The target is the CPS-53 (KpLE1) prophage protein.

Target sequence: MASERSTDVQAFIGELDGGVFETKIGAVLSEVASGVMNTKTKGKVSLNLEIEPFDENRVKIKHKLSYVRPTNRGKISEEDTTETPMYVNRGGRLTILQEDQGQLLTLAGEPDGKLRAAGR

Starting minibinder sequence: SERNRRRLRALRRLHKERARLGLEFYQEQKAAGTGKGPLEIFQEFQRLMAGYFRRQVAAILAQ

Every structure and binding outcome described here is a computational prediction, not a measurement.

In design 1, Tyr26→Asn with Lys30→Arg greatly weakens predicted binding, so the starting sequence remains the reference, the best design so far. In the reference's first helix, Tyr26 rests against target Ala27 and hydrogen-bonds to target Glu31, which also forms a salt bridge with binder Lys30. The variant cannot be placed reliably on the target, so its contacts are unknown.

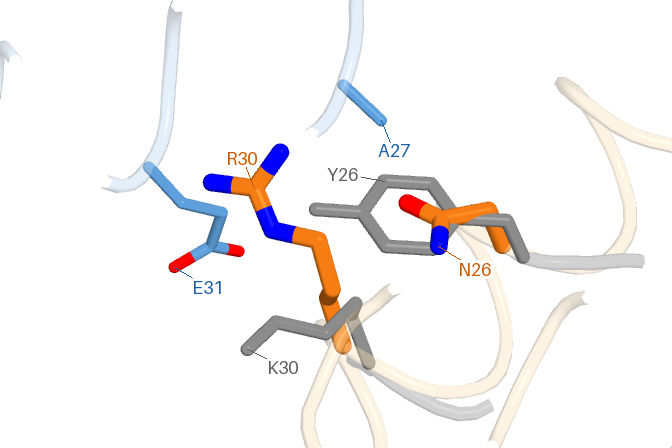
Tyr26→Asn and Lys30→Arg, old side chains gray and new ones orange, with target Ala27 and Glu31 in blue. In every panel, a dashed line is a polar contact in that particular model; the discussion ignores those that don't recur across predictions.

What Phe42→His produces in design 2 is weaker predicted binding. From the second helix, Phe42 lies against target Val20, Thr23, Lys24 and Ala27. Histidine misses Ala27, and binder Leu23 leaves target Thr23. A smaller, more polar ring probably suits this largely nonpolar patch less well.

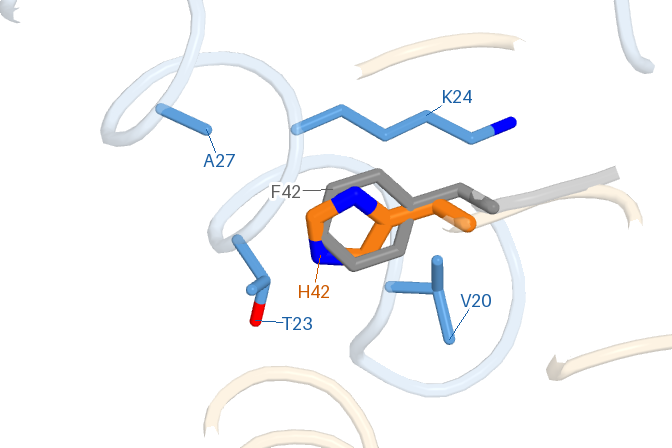
Phe42→His beside target Val20, Thr23, Lys24 and Ala27.

In design 3, Tyr26→Asn alone makes for a much worse predicted binder. Asparagine only grazes target Ala27 and loses the hydrogen bond to target Glu31, apparently lacking tyrosine's reach. This change could by itself account for design 1.

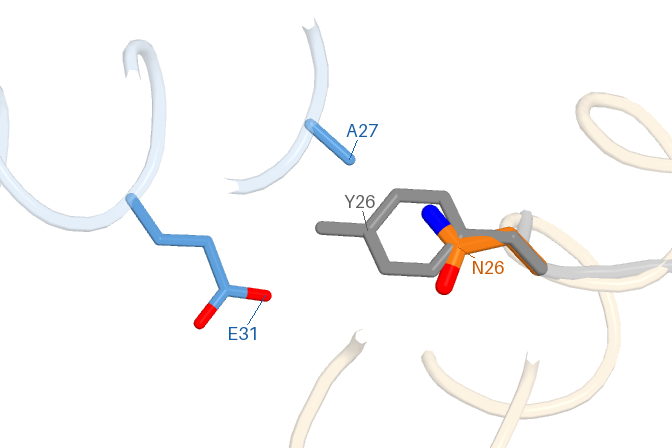
Tyr26→Asn beside target Ala27 and Glu31.

Note that Leu39→Arg, design 4, is expected to weaken the complex. Leu39, early in the second helix, nestles between the target's helical Lys24 and Val28 and its strand residues Leu65, Tyr67, Glu78, Glu79 and Asp80. Arginine keeps only the Asp80 contact and a backbone hydrogen bond to Glu78, while binder Glu40 loses its own backbone bond there. Despite the nearby acids, the site seems to prefer a hydrophobic occupant.

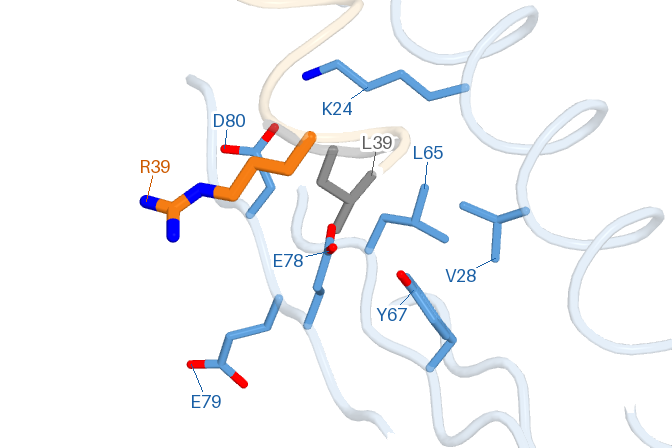
Leu39→Arg among target Lys24, Val28, Leu65, Tyr67 and Glu78 to Asp80.

With Arg18→Lys and Leu23→Phe in place, design 5 is predicted to bind about as well as the reference, and neither is kept. Both first-helix replacements repeat the old contacts: lysine bonds to the backbone of target Asp17 and touches target Gly18 and Val20, while phenylalanine meets target Thr23.

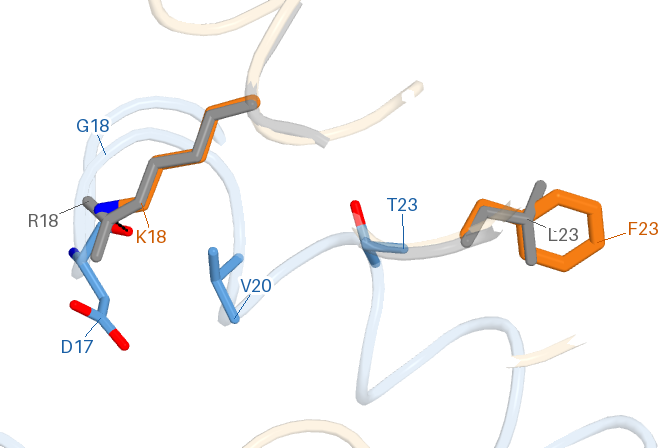
Arg18→Lys and Leu23→Phe with target Asp17, Gly18, Val20 and Thr23.

Should Leu11→Asn and Leu39→Met be adopted, as in design 6, the target is expected to be held more weakly. In the first helix, polar Asn11 gives up leucine's contact with target Leu97. Met39 keeps most of its site but loses target Lys24 and Asp80. Either loss of packing could be responsible.

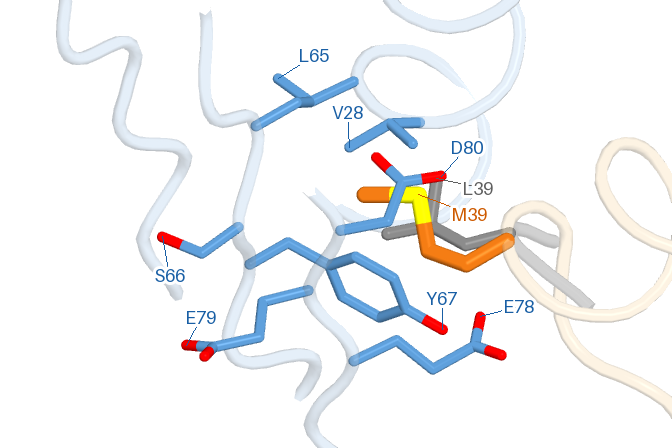
Leu39→Met among target Val28, Leu65, Tyr67 and Glu78 to Asp80.

In design 7, Arg7→Lys has essentially no effect on predicted binding. Both side chains merely brush target Leu97 from the first helix. Binder Leu8 and Leu11 gain contact with target Ile96 without evident benefit, and the reference stands.

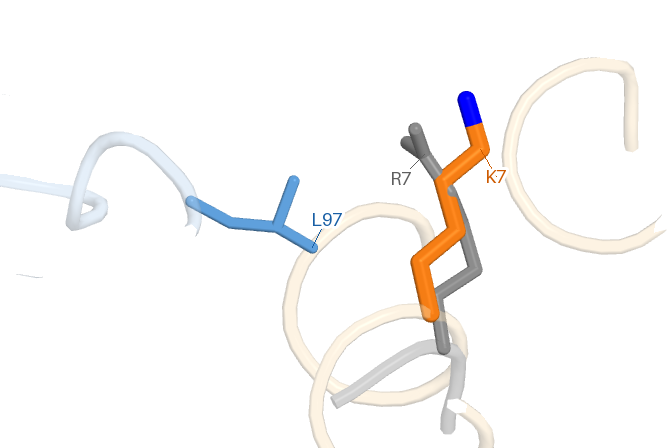
Arg7→Lys near target Leu97.

What Phe45→Gln and Phe53→Tyr produce in design 8 is tighter predicted binding, and this becomes the reference. In the second helix, position 45 loses a faint contact with target Val20, while position 53, previously free of the target, now skims its Gly18. Binder Arg18 gains a hydrogen bond to that glycine's backbone. These small differences do not show which change helps.

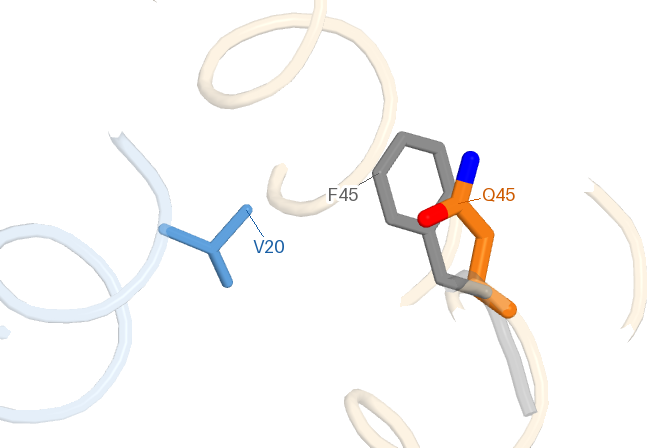
Phe45→Gln near target Val20.

In design 9, Phe42→Leu makes for a worse predicted binder. Leucine retains target Thr23 and Lys24 but, like histidine, misses Ala27. Binder Gln43 trades its hydrogen bond to target Asp80 for one to target Lys24, and binder Gln46 loses its bond to target Asp17. The smaller side chain may leave the patch underfilled in this setting.

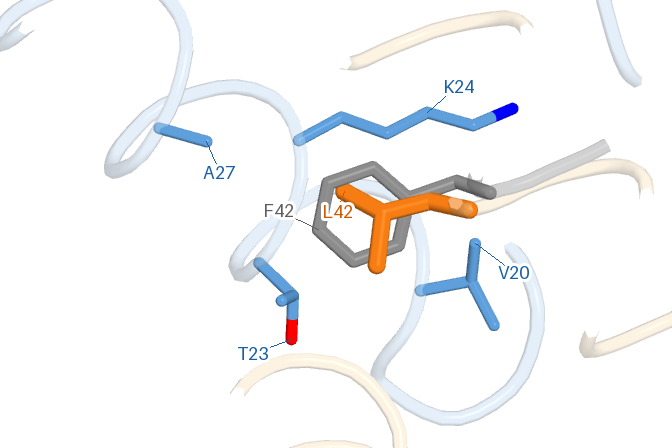
Phe42→Leu beside target Val20, Thr23, Lys24 and Ala27.

Note that Arg18→Met, design 10, is expected to strengthen the complex, and it is carried into the reference. Methionine gives up arginine's hydrogen bonds to the backbone of target Asp17 and Gly18, and only brushes Gly18 and Val20 in that loop. The benefit may be indirect, since binder His15 now leans on target Glu15 and binder Tyr53 settles onto target Gly18.

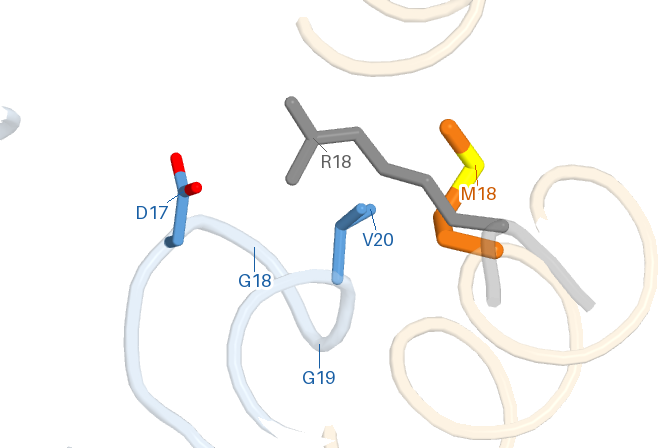
Arg18→Met beside target Asp17, Gly18, Gly19 and Val20.

With Gln43→Arg and Gln46→Arg in place, design 11 roughly matches the reference in predicted binding and is set aside. These second-helix positions exchange hydrogen bonds for salt bridges with target Asp80 and Asp17, respectively. Arg43 also bonds to the backbone of target Glu79, but Arg46 loses target Lys24 and Val20. The gains and losses plausibly cancel.

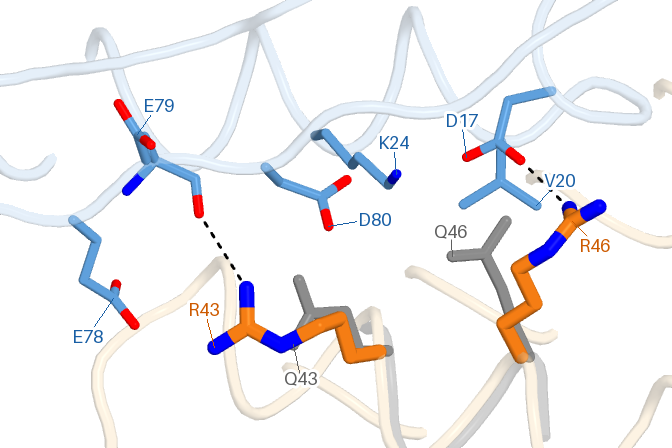
Gln43→Arg and Gln46→Arg with target Asp17, Val20, Lys24, Glu79 and Asp80.

Should Leu39→Ser be adopted, as in design 12, the modelled hold on the target becomes far weaker. Serine stays in touch with target Glu78 and hydrogen-bonds to target Asp80, which binder Gln43 releases. The packing against target Lys24, Val28, Leu65 and Tyr67 disappears, and a polar bond seems a poor substitute.

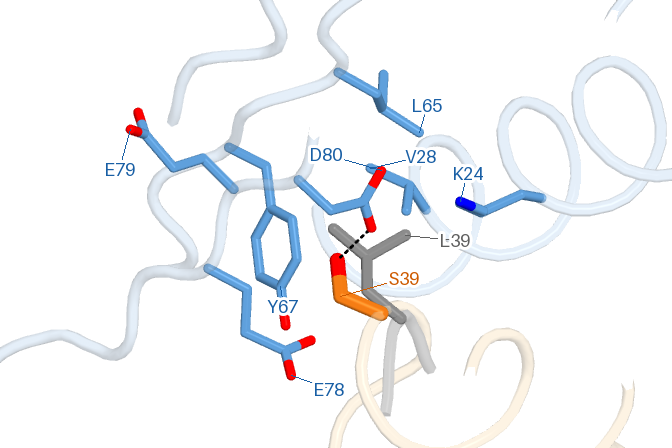
Leu39→Ser among target Lys24, Val28, Leu65, Tyr67 and Glu78 to Asp80.

In design 13, Ser1→Arg with Phe42→Ile sharply weakens predicted binding. At the binder's amino terminus, arginine grazes target Asp100 and Gln101, where the reference serine makes no lasting contact. Ile42 loses target Val20 and Ala27. Earlier changes at position 42 make this the likelier cause, though the two effects are not separated.

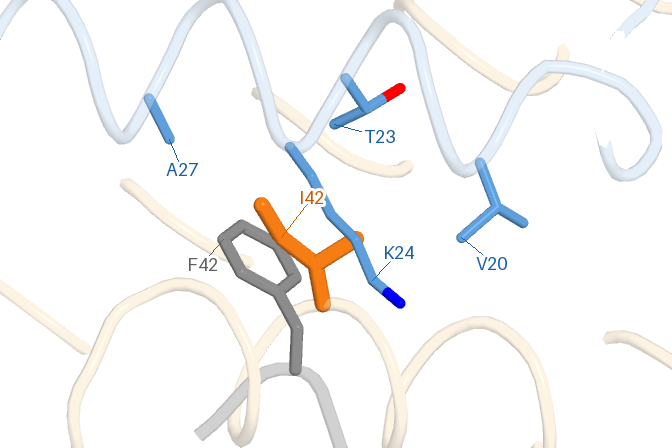
Phe42→Ile beside target Val20, Thr23, Lys24 and Ala27.

What Met18→Leu and Gln46→Asn produce in design 14 is weaker predicted binding. Leucine skims target Gly18 and Val20 just as methionine does. Asn46, one methylene shorter than glutamine, still bonds to target Asp17 but loses target Lys24 and Val20. Unlike Arg46, it offers no salt bridge in return, which may explain the decline, although Leu18 could contribute.

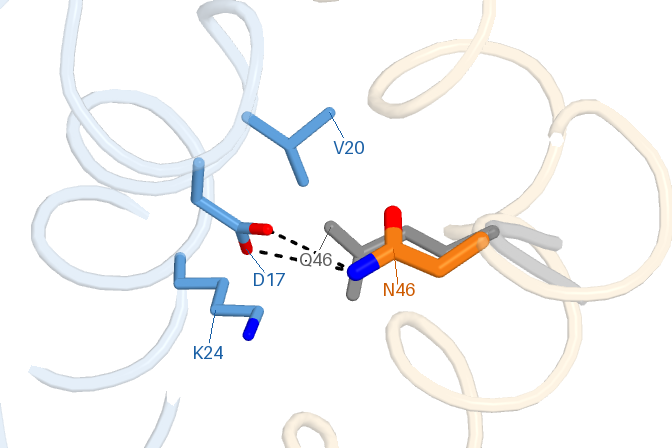
Gln46→Asn with target Asp17, Val20 and Lys24.

In design 15, Met18→Ile with Pro38→His makes for a far worse predicted binder. Ile18 keeps methionine's light contacts. Pro38, early in the second helix, fits against target Val28, Glu31 and Tyr67; histidine retains only Glu31 and adds a backbone hydrogen bond to target Glu78. The binder shifts on the target, perhaps because the larger ring does not fit, but neither change is tested alone.

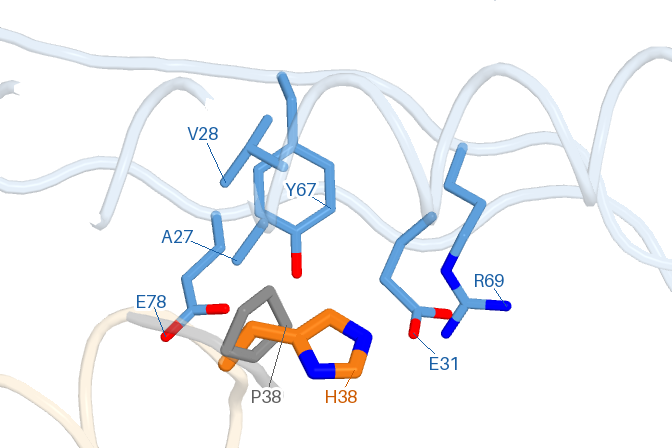
Pro38→His among target Val28, Glu31, Tyr67 and Glu78.

Note that His15→Arg, design 16, is expected to weaken the complex greatly. From the first helix, His15 lies against target Glu15, Gly18 and Gly19 and hydrogen-bonds to the glutamate. Arginine keeps the packing but loses the bond, and it reaches target Ile96, which binder Leu11 no longer touches. A compact hydrogen-bonding ring seems more useful here than a long, charged chain.

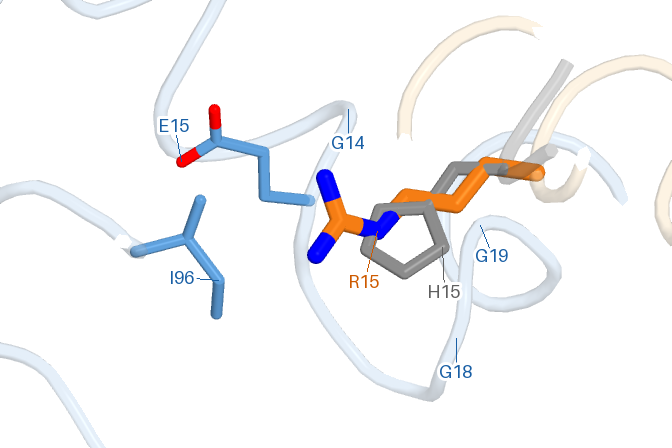
His15→Arg with target Glu15, Gly18, Gly19 and Ile96.

With Phe42→Leu and Gln45→Phe in place, design 17 is predicted to bind more strongly than the reference and replaces it. Leu42 touches target Val20, Thr23 and Lys24 but again misses Ala27. Phe45 now presses on target Val20, which glutamine did not reach, and binder Met18 closes on the same valine. Since Leu42 alone is unfavorable in design 9, Phe45 plausibly compensates for the lost ring, although position 18 also differs between those designs.

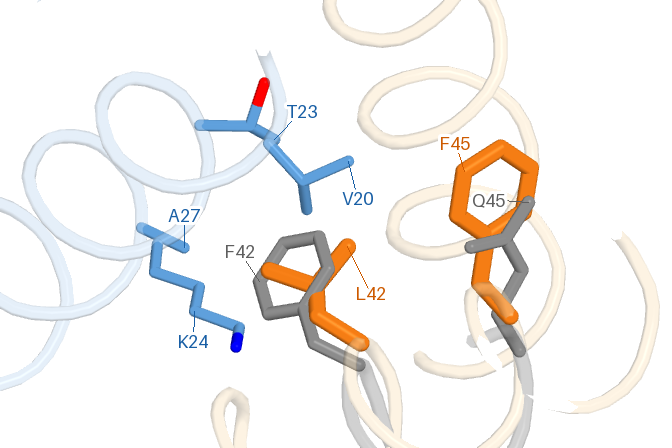
Phe42→Leu and Gln45→Phe beside target Val20, Thr23, Lys24 and Ala27.

Design 17 is the best overall, with a confidently modelled interface and far better predicted binding than the start. It carries Arg18→Met, Phe42→Leu and Phe53→Tyr, with position 45 back to phenylalanine.

Final sequence: SERNRRRLRALRRLHKEMARLGLEFYQEQKAAGTGKGPLEILQEFQRLMAGYYRRQVAAILAQ

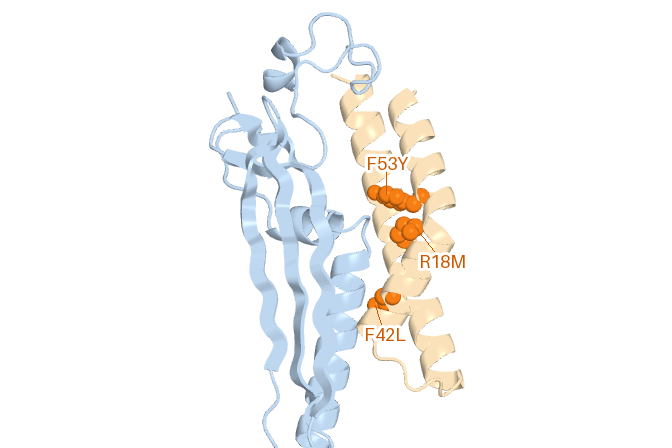
The final complex, target pale blue and binder pale orange, with side chains that differ from the start as orange spheres.

For this target, the predictions favor close nonpolar packing edged with hydrogen bonds. On the binder's first helix, they favor His15 against target Glu15 and the neighboring glycines, and Tyr26 spanning target Ala27 and Glu31. Methionine is preferred to arginine at position 18. On the second helix, they favor hydrophobic Leu39 between the target's helix and strands, and ample nonpolar bulk over target Val20, Thr23 and Lys24, best supplied here by Leu42 with Phe45. Binder Leu11, compact Pro38, a long polar side chain at 46 and Tyr53 also appear useful, though only paired changes support them.

The predictions argue against serine or arginine at binder position 39, asparagine at 26, arginine at 15, and a smaller side chain at 42 without added bulk nearby. They show no gain from simply placing more positive charge beside the target's acids.